# Recognition of a Sulfobacillus DUF6504 protein by an antibody Fv

The surface this antibody covers on its target, a DUF6504 domain-containing protein from Sulfobacillus, is built mostly of strands. Lysines and arginines lie among isoleucines and tyrosines, with acidic residues in adjoining loops. All structures and binding effects here are computed, not measured.

Target: MDFYSELEDQSKSLVKVELKDRVPYRFWWHGQFHKIIRIIDYWRDVSEWWRGEPELWFWRVLTENQGVYELVCYPQSNQWWIYRVYD

Starting Fv: VH: QVQLVQSGAEVKKPGASVKVSCKASGYTFSVYDMHWVRQAPGQGLEWMGYIDPKDGGTKYNEKFKGKATMTSDTSASTAYMELSSLRSDDTAVYYCARDNLLIGGFDYWGQGTTVTVSS VL: DIVMTQSPSTLSASVGDRVTITCKASQSIGKLVAWYQQKPGKAPKLLISDATKLQSGVPSRFSGSGSGTEFTLTISSLQPDDFATYFCQQGYSSLATFGQGTKLEIK

The two are predicted to dock like this:
Amino acid sequence: MDFYSELEDQSKSLVKVELKDRVPYRFWWHGQFHKIIRIIDYWRDVSEWWRGEPELWFWRVLTENQGVYELVCYPQSNQWWIYRVYD
Amino acid sequence: QVQLVQSGAEVKKPGASVKVSCKASGYTFSVYDMHWVRQAPGQGLEWMGYIDPKDGGTKYNEKFKGKATMTSDTSASTAYMELSSLRSDDTAVYYCARDNLLIGGFDYWGQGTTVTVSS
Amino acid sequence: DIVMTQSPSTLSASVGDRVTITCKASQSIGKLVAWYQQKPGKAPKLLISDATKLQSGVPSRFSGSGSGTEFTLTISSLQPDDFATYFCQQGYSSLATFGQGTKLEIK
């Protein structure tokens, strides 16, 4: 399945994300909850439009312990993974 | 229309306790953290802590651990803050404020509850 | 804990003046600053979030700038309704701390 091929390459990054009013609120990753306290940025992107890939929604978030993460989802399936972890 | 309505003014003696309420309307109560902020007479704003109404989780400014207890009742759309062992320096206006993580600030505030502690 | 230090503590100005209030953070906080206006006997009102985002219903004479550790709130042409106390607030940690406030008084 073409539009999920990158997801299979990143299967270790799949996360459970809880939403509040359609906004990511906290996620379970590496054995603990990460509470989101700020949405730093939000954008949409299509990596392989010529293959019919769906639009991906990206969220750069600040967590309670001052971590910065980029979460990404397929909005139609509500599947989420970690796209980037900042130091 | 979002509104936070706080309980009325309180006059207490030293050693007593007080419980301030903050009733929310116009939004889904459980989806926003509720913060408490105090303002002593003639002073600035001092953050006290918050409650997450979804799971009852709290975080306190270290200064107020053991002094303040924050709770909520989701069925009543109401947050509470109890202050124990009151002293005269607990005299202040206490505000509840809704934290909106998309906006990046406290977008709605209660009207404030004046707590006066005097002998 | 992140300390927010405002300057000046009190500012005297006249209607029509350009006013600038500064807030310094004890560590880099990106653009995660909010500004509030408070009038006597009233709750604070959110003016600006994320250092520069003007809130709905706030007059365009208010603006914010800065990133990292230094932030400013500017009122381009002071109006009678603007005499109030102003607070900055950091949004970088859950221990949301306020600056000590700047009282803006009529000269």

Numbering is sequential along each chain, not by an antibody scheme. At the start, heavy-chain aspartates form salt bridges with target Lys20, Arg26, Lys35 and Arg38, while heavy-chain Leu101 and Leu102 rest on target Ile39. The light-chain CDR-L3 loop meets target Leu62, Glu64 and Gln66. Each design edits the current lead, initially this Fv.

## 1. Light-chain Ser94

Histidine in place of light-chain Ser94 essentially leaves predicted binding as it was. The CDR-L3 serine rests against target Glu64, whereas the larger histidine only grazes it and Ile37. Heavy-chain Leu102 gains contact with target Tyr42, but serine stays.

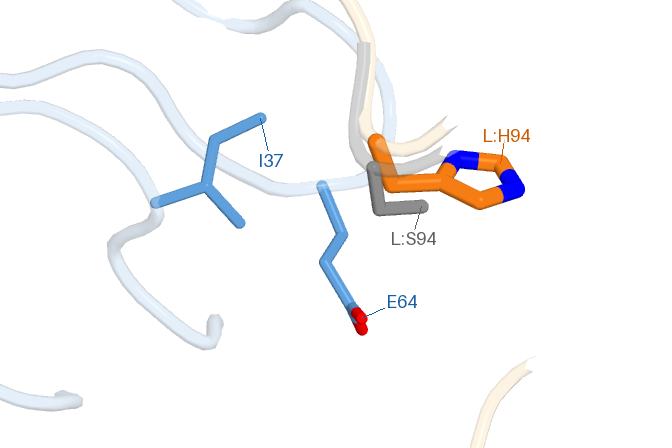
Histidine (orange) in place of light-chain Ser94 (gray), with target Ile37 and Glu64 (blue). In every panel, a dashed line is a polar contact in that particular model; the text follows the consensus of the predictions, so the two can differ.

## 2. Heavy-chain Tyr50

Glutamine in place of heavy-chain Tyr50 has no appreciable effect on computed binding. This CDR-H2 tyrosine lies against target Lys35 and hydrogen-bonds to Glu64; glutamine merely brushes the lysine. Target Arg38 also switches salt-bridge partners, from heavy-chain Asp99 to light-chain Asp50. The edit is not kept.

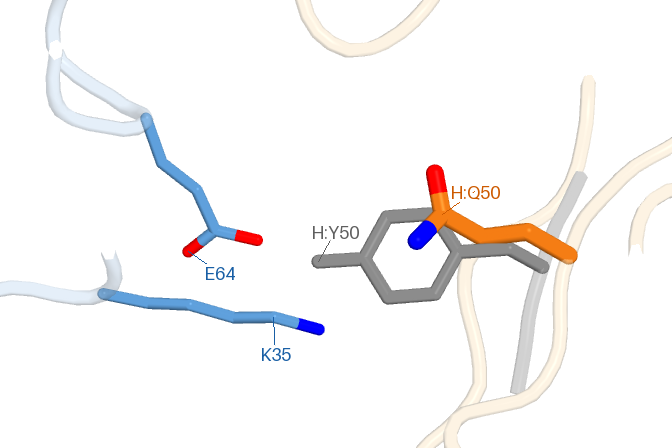
Glutamine in place of heavy-chain Tyr50, with target Lys35 and Glu64.

## 3. Light-chain Leu32

Carrying glutamine in place of light-chain Leu32, the Fv is predicted to be a stronger binder than the current lead. The CDR-L1 leucine scarcely reaches target Leu62, while glutamine settles against it. A longer, polar side chain may suit a spot where hydrophobic residues adjoin target Arg38. This design becomes the current lead.

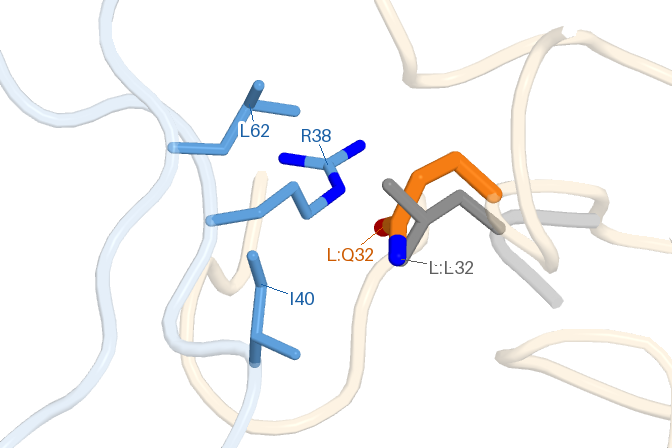
Glutamine in place of light-chain Leu32, with target Arg38, Ile40 and Leu62.

## 4. Heavy-chain Tyr50

Serine in place of heavy-chain Tyr50 registers as possibly neutral for predicted affinity. The short serine gives up the contacts with target Lys35 and Glu64. Elsewhere, heavy-chain Leu102 leaves target Val23, while light-chain Gln32 meets target Arg38, perhaps in compensation. Tyrosine stays.

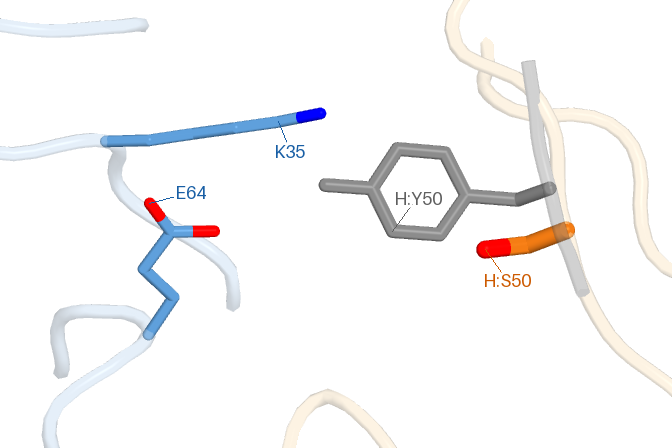
Serine in place of heavy-chain Tyr50, with target Lys35 and Glu64.

## 5. Light-chain Ser93

The mutant with valine in place of light-chain Ser93 is expected to bind less avidly than the current lead. In CDR-L3, serine skims target Ile37 and Gln66. Valine presses on Gln66, but light-chain Tyr92 loses its packing there, as does light-chain Gln32 on target Leu62. The new contact seems to come at its neighbours' expense, and valine is dropped.

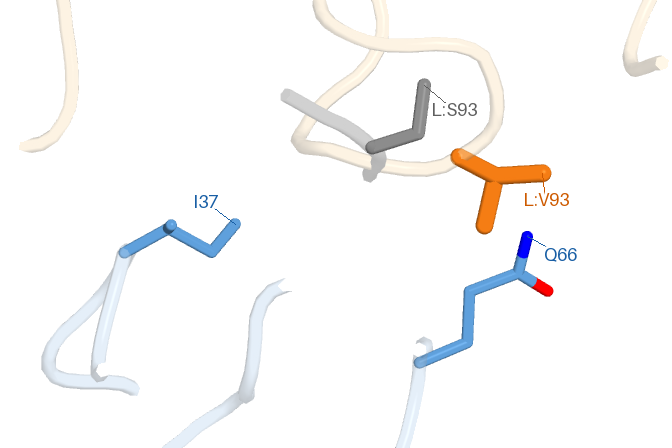
Valine in place of light-chain Ser93, with target Ile37 and Gln66.

## 6. Heavy-chain Lys54

What phenylalanine in place of heavy-chain Lys54 does, in essence, is leave modelled binding unchanged. Both residues lean on target Lys20 from CDR-H2, but the ring trades a hydrogen bond to the target Leu19 backbone for packing against Tyr25. Hydrogen bonds appear elsewhere as heavy-chain Asp99 loses its salt bridge to target Arg38. The changes may cancel, and lysine remains.

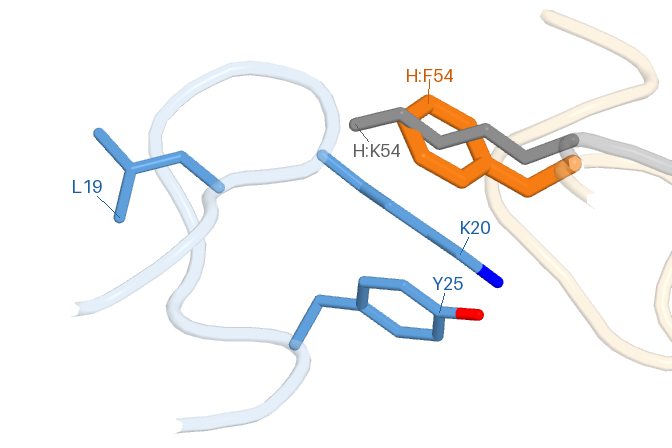
Phenylalanine in place of heavy-chain Lys54, with target Leu19, Lys20 and Tyr25.

## 7. Heavy-chain Val31

Aspartate in place of heavy-chain Val31 improves predicted binding. In the current lead, this CDR-H1 valine sits against target Asp21; aspartate spans both Lys20 and Asp21. Heavy-chain Leu101 gains target Tyr25, though light-chain Gln32 eases off target Leu62. The broader packing may outweigh the cost of placing like charges together. The edit is carried forward.

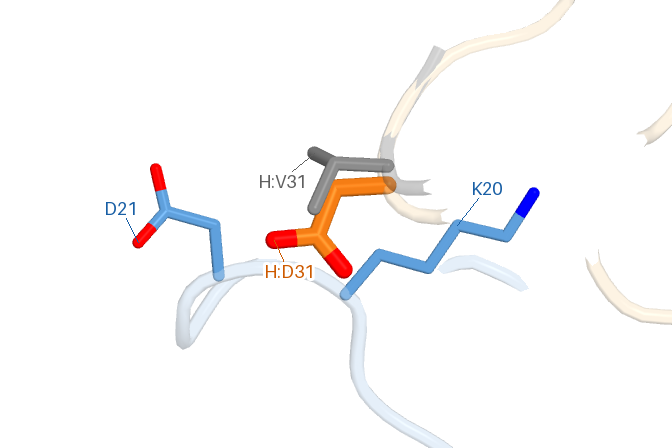
Aspartate in place of heavy-chain Val31, with target Lys20 and Asp21.

## 8. Light-chain Ser94

With threonine in place of light-chain Ser94, the Fv is probably no different from the current lead in computed affinity. Threonine keeps a hydroxyl but, like histidine, exchanges serine's packing against target Glu64 for glancing contact with Ile37 and Glu64. Serine is retained.

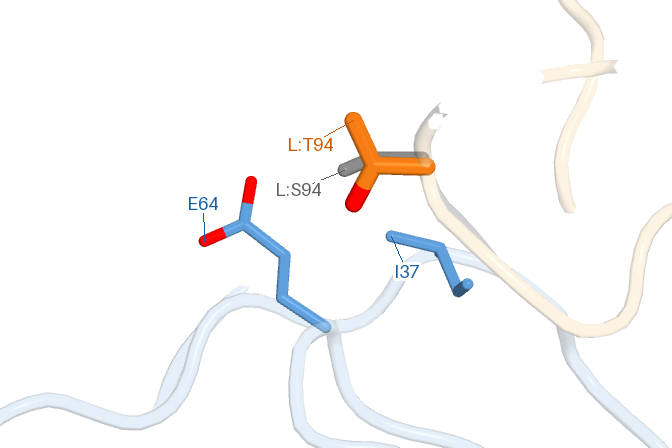
Threonine in place of light-chain Ser94, with target Ile37 and Glu64.

## 9. Light-chain Gly91

Tyrosine in place of light-chain Gly91 registers as a possible large loss of predicted affinity. The CDR-L3 glycine lies just within reach of target Ile37, Arg38 and Leu62. Tyrosine packs against Arg38, and heavy-chain Leu101 gains target Ile37. Added contacts do not explain the loss, though the bulky ring may strain the loop. Glycine stays.

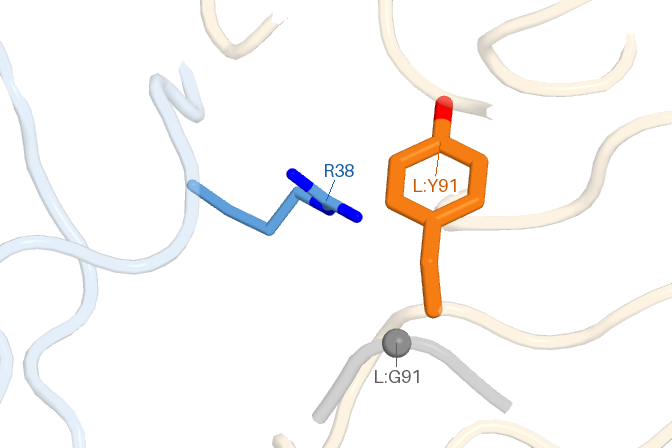
Tyrosine in place of light-chain Gly91, with target Arg38.

## 10. Heavy-chain Tyr50

The mutant with glutamate in place of heavy-chain Tyr50 is expected to bind much as the current lead does. Despite its opposite charge, glutamate only grazes target Lys35, and the hydrogen bond to target Glu64 disappears. Tyrosine is kept, although its contacts appear dispensable.

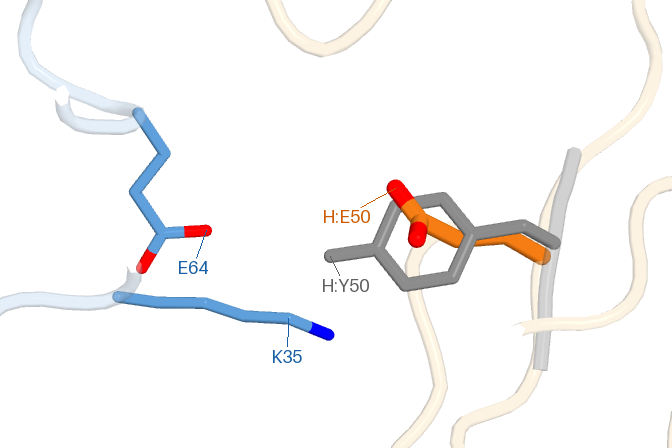
Glutamate in place of heavy-chain Tyr50, with target Lys35 and Glu64.

## 11. Light-chain Ser93

Threonine in place of light-chain Ser93 basically leaves predicted binding where it was. Both residues skim target Ile37 and Gln66, and light-chain Tyr92 adds a backbone hydrogen bond to the latter. Since threonine resembles the less favourable valine in shape, the hydroxyl may be what matters here. The current lead stands.

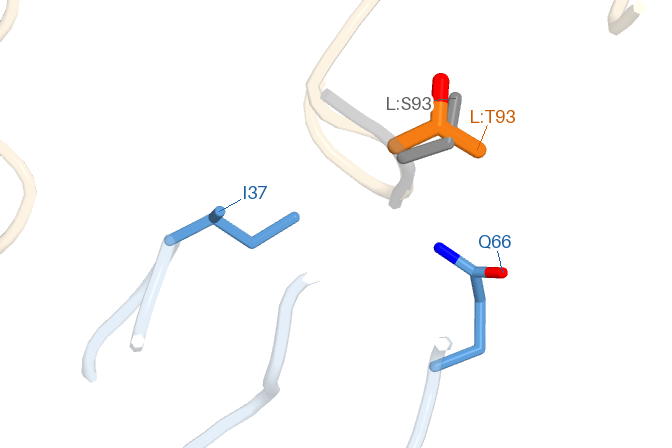
Threonine in place of light-chain Ser93, with target Ile37 and Gln66.

## 12. Light-chain Gln32

Aspartate in place of light-chain Gln32 weakens modelled binding. Glutamine now lightly touches target Arg38, Ile40 and Leu62; aspartate loses Ile40 and forms no salt bridge with the arginine. Together with the leucine result, this suggests that reach and uncharged polarity suit the position. Glutamine is retained.

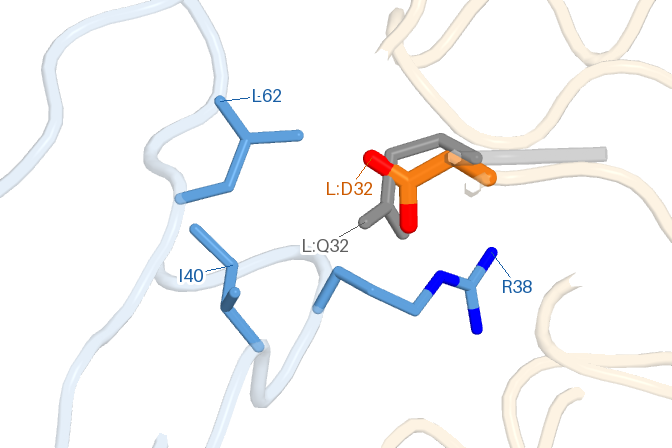
Aspartate in place of light-chain Gln32, with target Arg38, Ile40 and Leu62.

## 13. Light-chain Gly91

Carrying threonine in place of light-chain Gly91, the Fv probably matches the current lead in predicted affinity. Where glycine makes only faint contact, threonine packs against target Arg38 and adds a backbone hydrogen bond to it. The site apparently accepts modest bulk without rewarding it, and glycine remains.

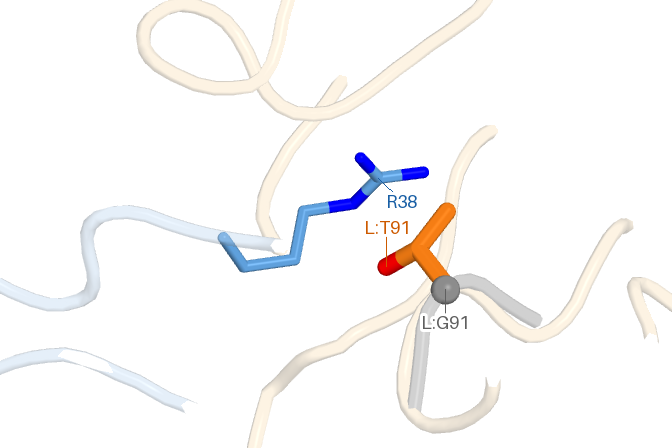
Threonine in place of light-chain Gly91, with target Arg38.

## 14. Heavy-chain Gly105

For glutamine in place of heavy-chain Gly105, the prediction flags a possible steep fall in affinity. This CDR-H3 glycine just brushes target Arg38. The variant cannot be placed reliably on the target, so no new contacts can explain the result. The loop may need glycine's small size or flexibility, and the edit is discarded.

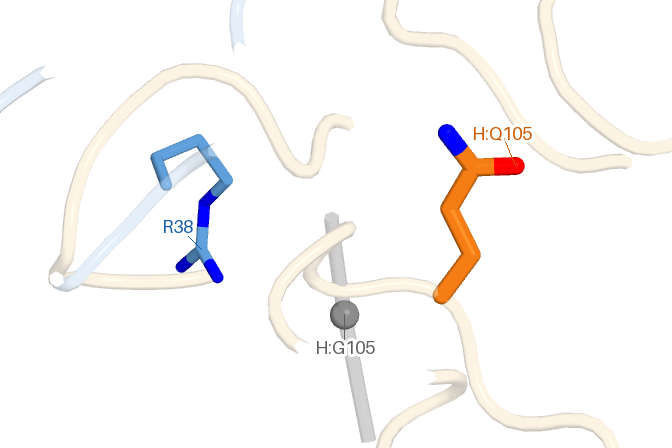
Glutamine in place of heavy-chain Gly105, with target Arg38.

## 15. Heavy-chain Asp31

The mutant with tyrosine in place of heavy-chain Asp31 is expected to bind about as avidly as the current lead. Tyrosine also covers target Lys20 and Asp21, suggesting that spanning both matters more than charge. Heavy-chain Ser30 gains a backbone hydrogen bond to target Lys20, while heavy-chain Leu101 leaves target Tyr25. Aspartate stays.

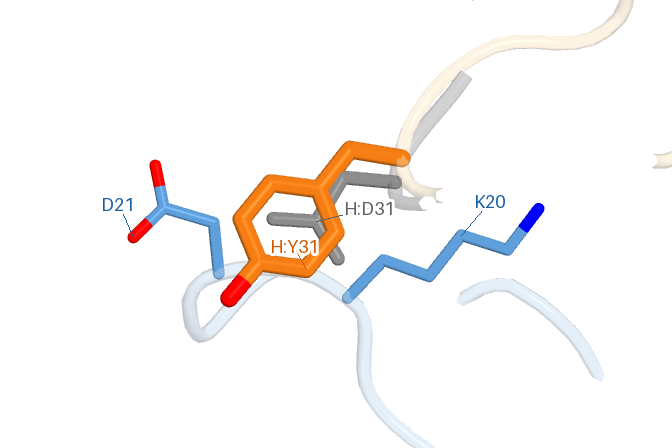
Tyrosine in place of heavy-chain Asp31, with target Lys20 and Asp21.

## 16. Light-chain Ala96

What phenylalanine in place of light-chain Ala96 does is boost predicted binding. The CDR-L3 alanine has no lasting contact with the target, whereas the ring reaches Ile37 and Arg38, plausibly covering nonpolar surface on both. Light-chain Ser93 also closes on target Gln66. This design becomes the current lead.

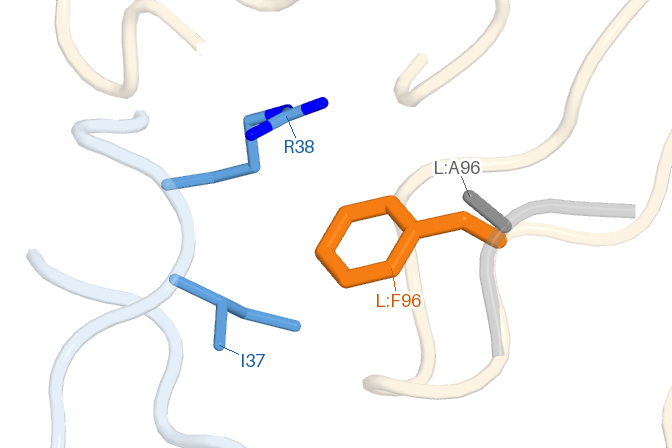
Phenylalanine in place of light-chain Ala96, with target Ile37 and Arg38.

## 17. Heavy-chain Asn100

Lysine in place of heavy-chain Asn100 sharply weakens computed binding. The CDR-H3 asparagine grazes target Arg38; lysine finds no stable target partner. Adjacent heavy-chain Leu101 gains target Ile37 but loses its packing and backbone hydrogen bond with Ile39, and light-chain Gln32 loses its packing on target Arg38. A positive charge near that arginine may displace the loop. Asparagine is kept.

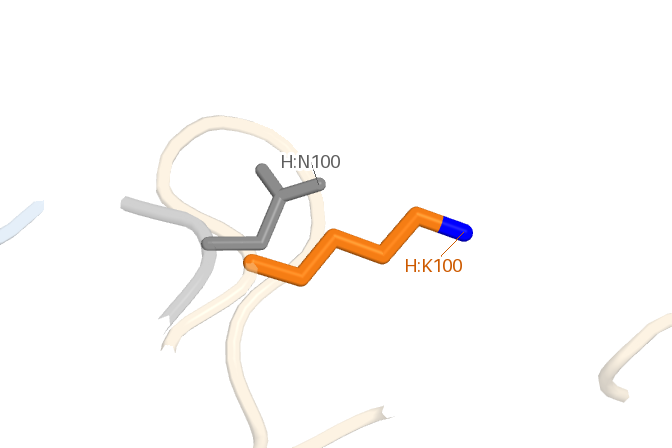
Lysine in place of heavy-chain Asn100.

## What the target asks of a binder

Design 16 is the best overall, combining light-chain Gln32 and Phe96 with heavy-chain Asp31. It is predicted to bind far better than the starting Fv, and its interface is modelled with confidence.

Final Fv: VH: QVQLVQSGAEVKKPGASVKVSCKASGYTFSDYDMHWVRQAPGQGLEWMGYIDPKDGGTKYNEKFKGKATMTSDTSASTAYMELSSLRSDDTAVYYCARDNLLIGGFDYWGQGTTVTVSS VL: DIVMTQSPSTLSASVGDRVTITCKASQSIGKQVAWYQQKPGKAPKLLISDATKLQSGVPSRFSGSGSGTEFTLTISSLQPDDFATYFCQQGYSSLFTFGQGTKLEIK

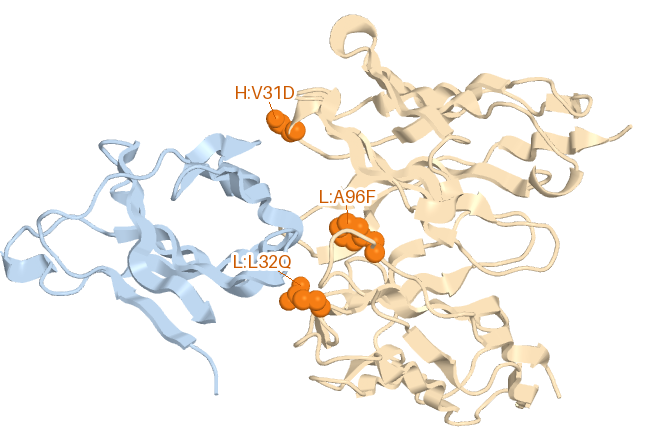
The final complex, with the target pale blue, the binder pale orange and side chains that differ from the start as orange spheres.

The predictions favour acidic side chains facing the target's basic ones: heavy-chain Asp33 and Asp52 at target Lys20 and Lys35, heavy-chain Asp55 at target Arg26, and heavy-chain Asp99 at target Arg38. Heavy-chain Leu101 and Leu102 supply hydrophobic packing around target Ile39, with which Leu101 also pairs backbones. These positions are never varied, so their importance is inferred from contacts.

Around that core, the predictions favour an aromatic ring at light-chain 96, glutamine at light-chain 32, serine or threonine at light-chain 93, and aspartate or tyrosine at heavy-chain 31. Heavy-chain 50 and 54 and light-chain 94 tolerate the replacements tried.

They disfavour valine at light-chain 93, aspartate at light-chain 32 and, most strongly, tyrosine at light-chain 91, glutamine at heavy-chain 105 and lysine at heavy-chain 100. These last three positions all border target Arg38, and although they hardly touch it, the predictions favour keeping them compact and uncharged.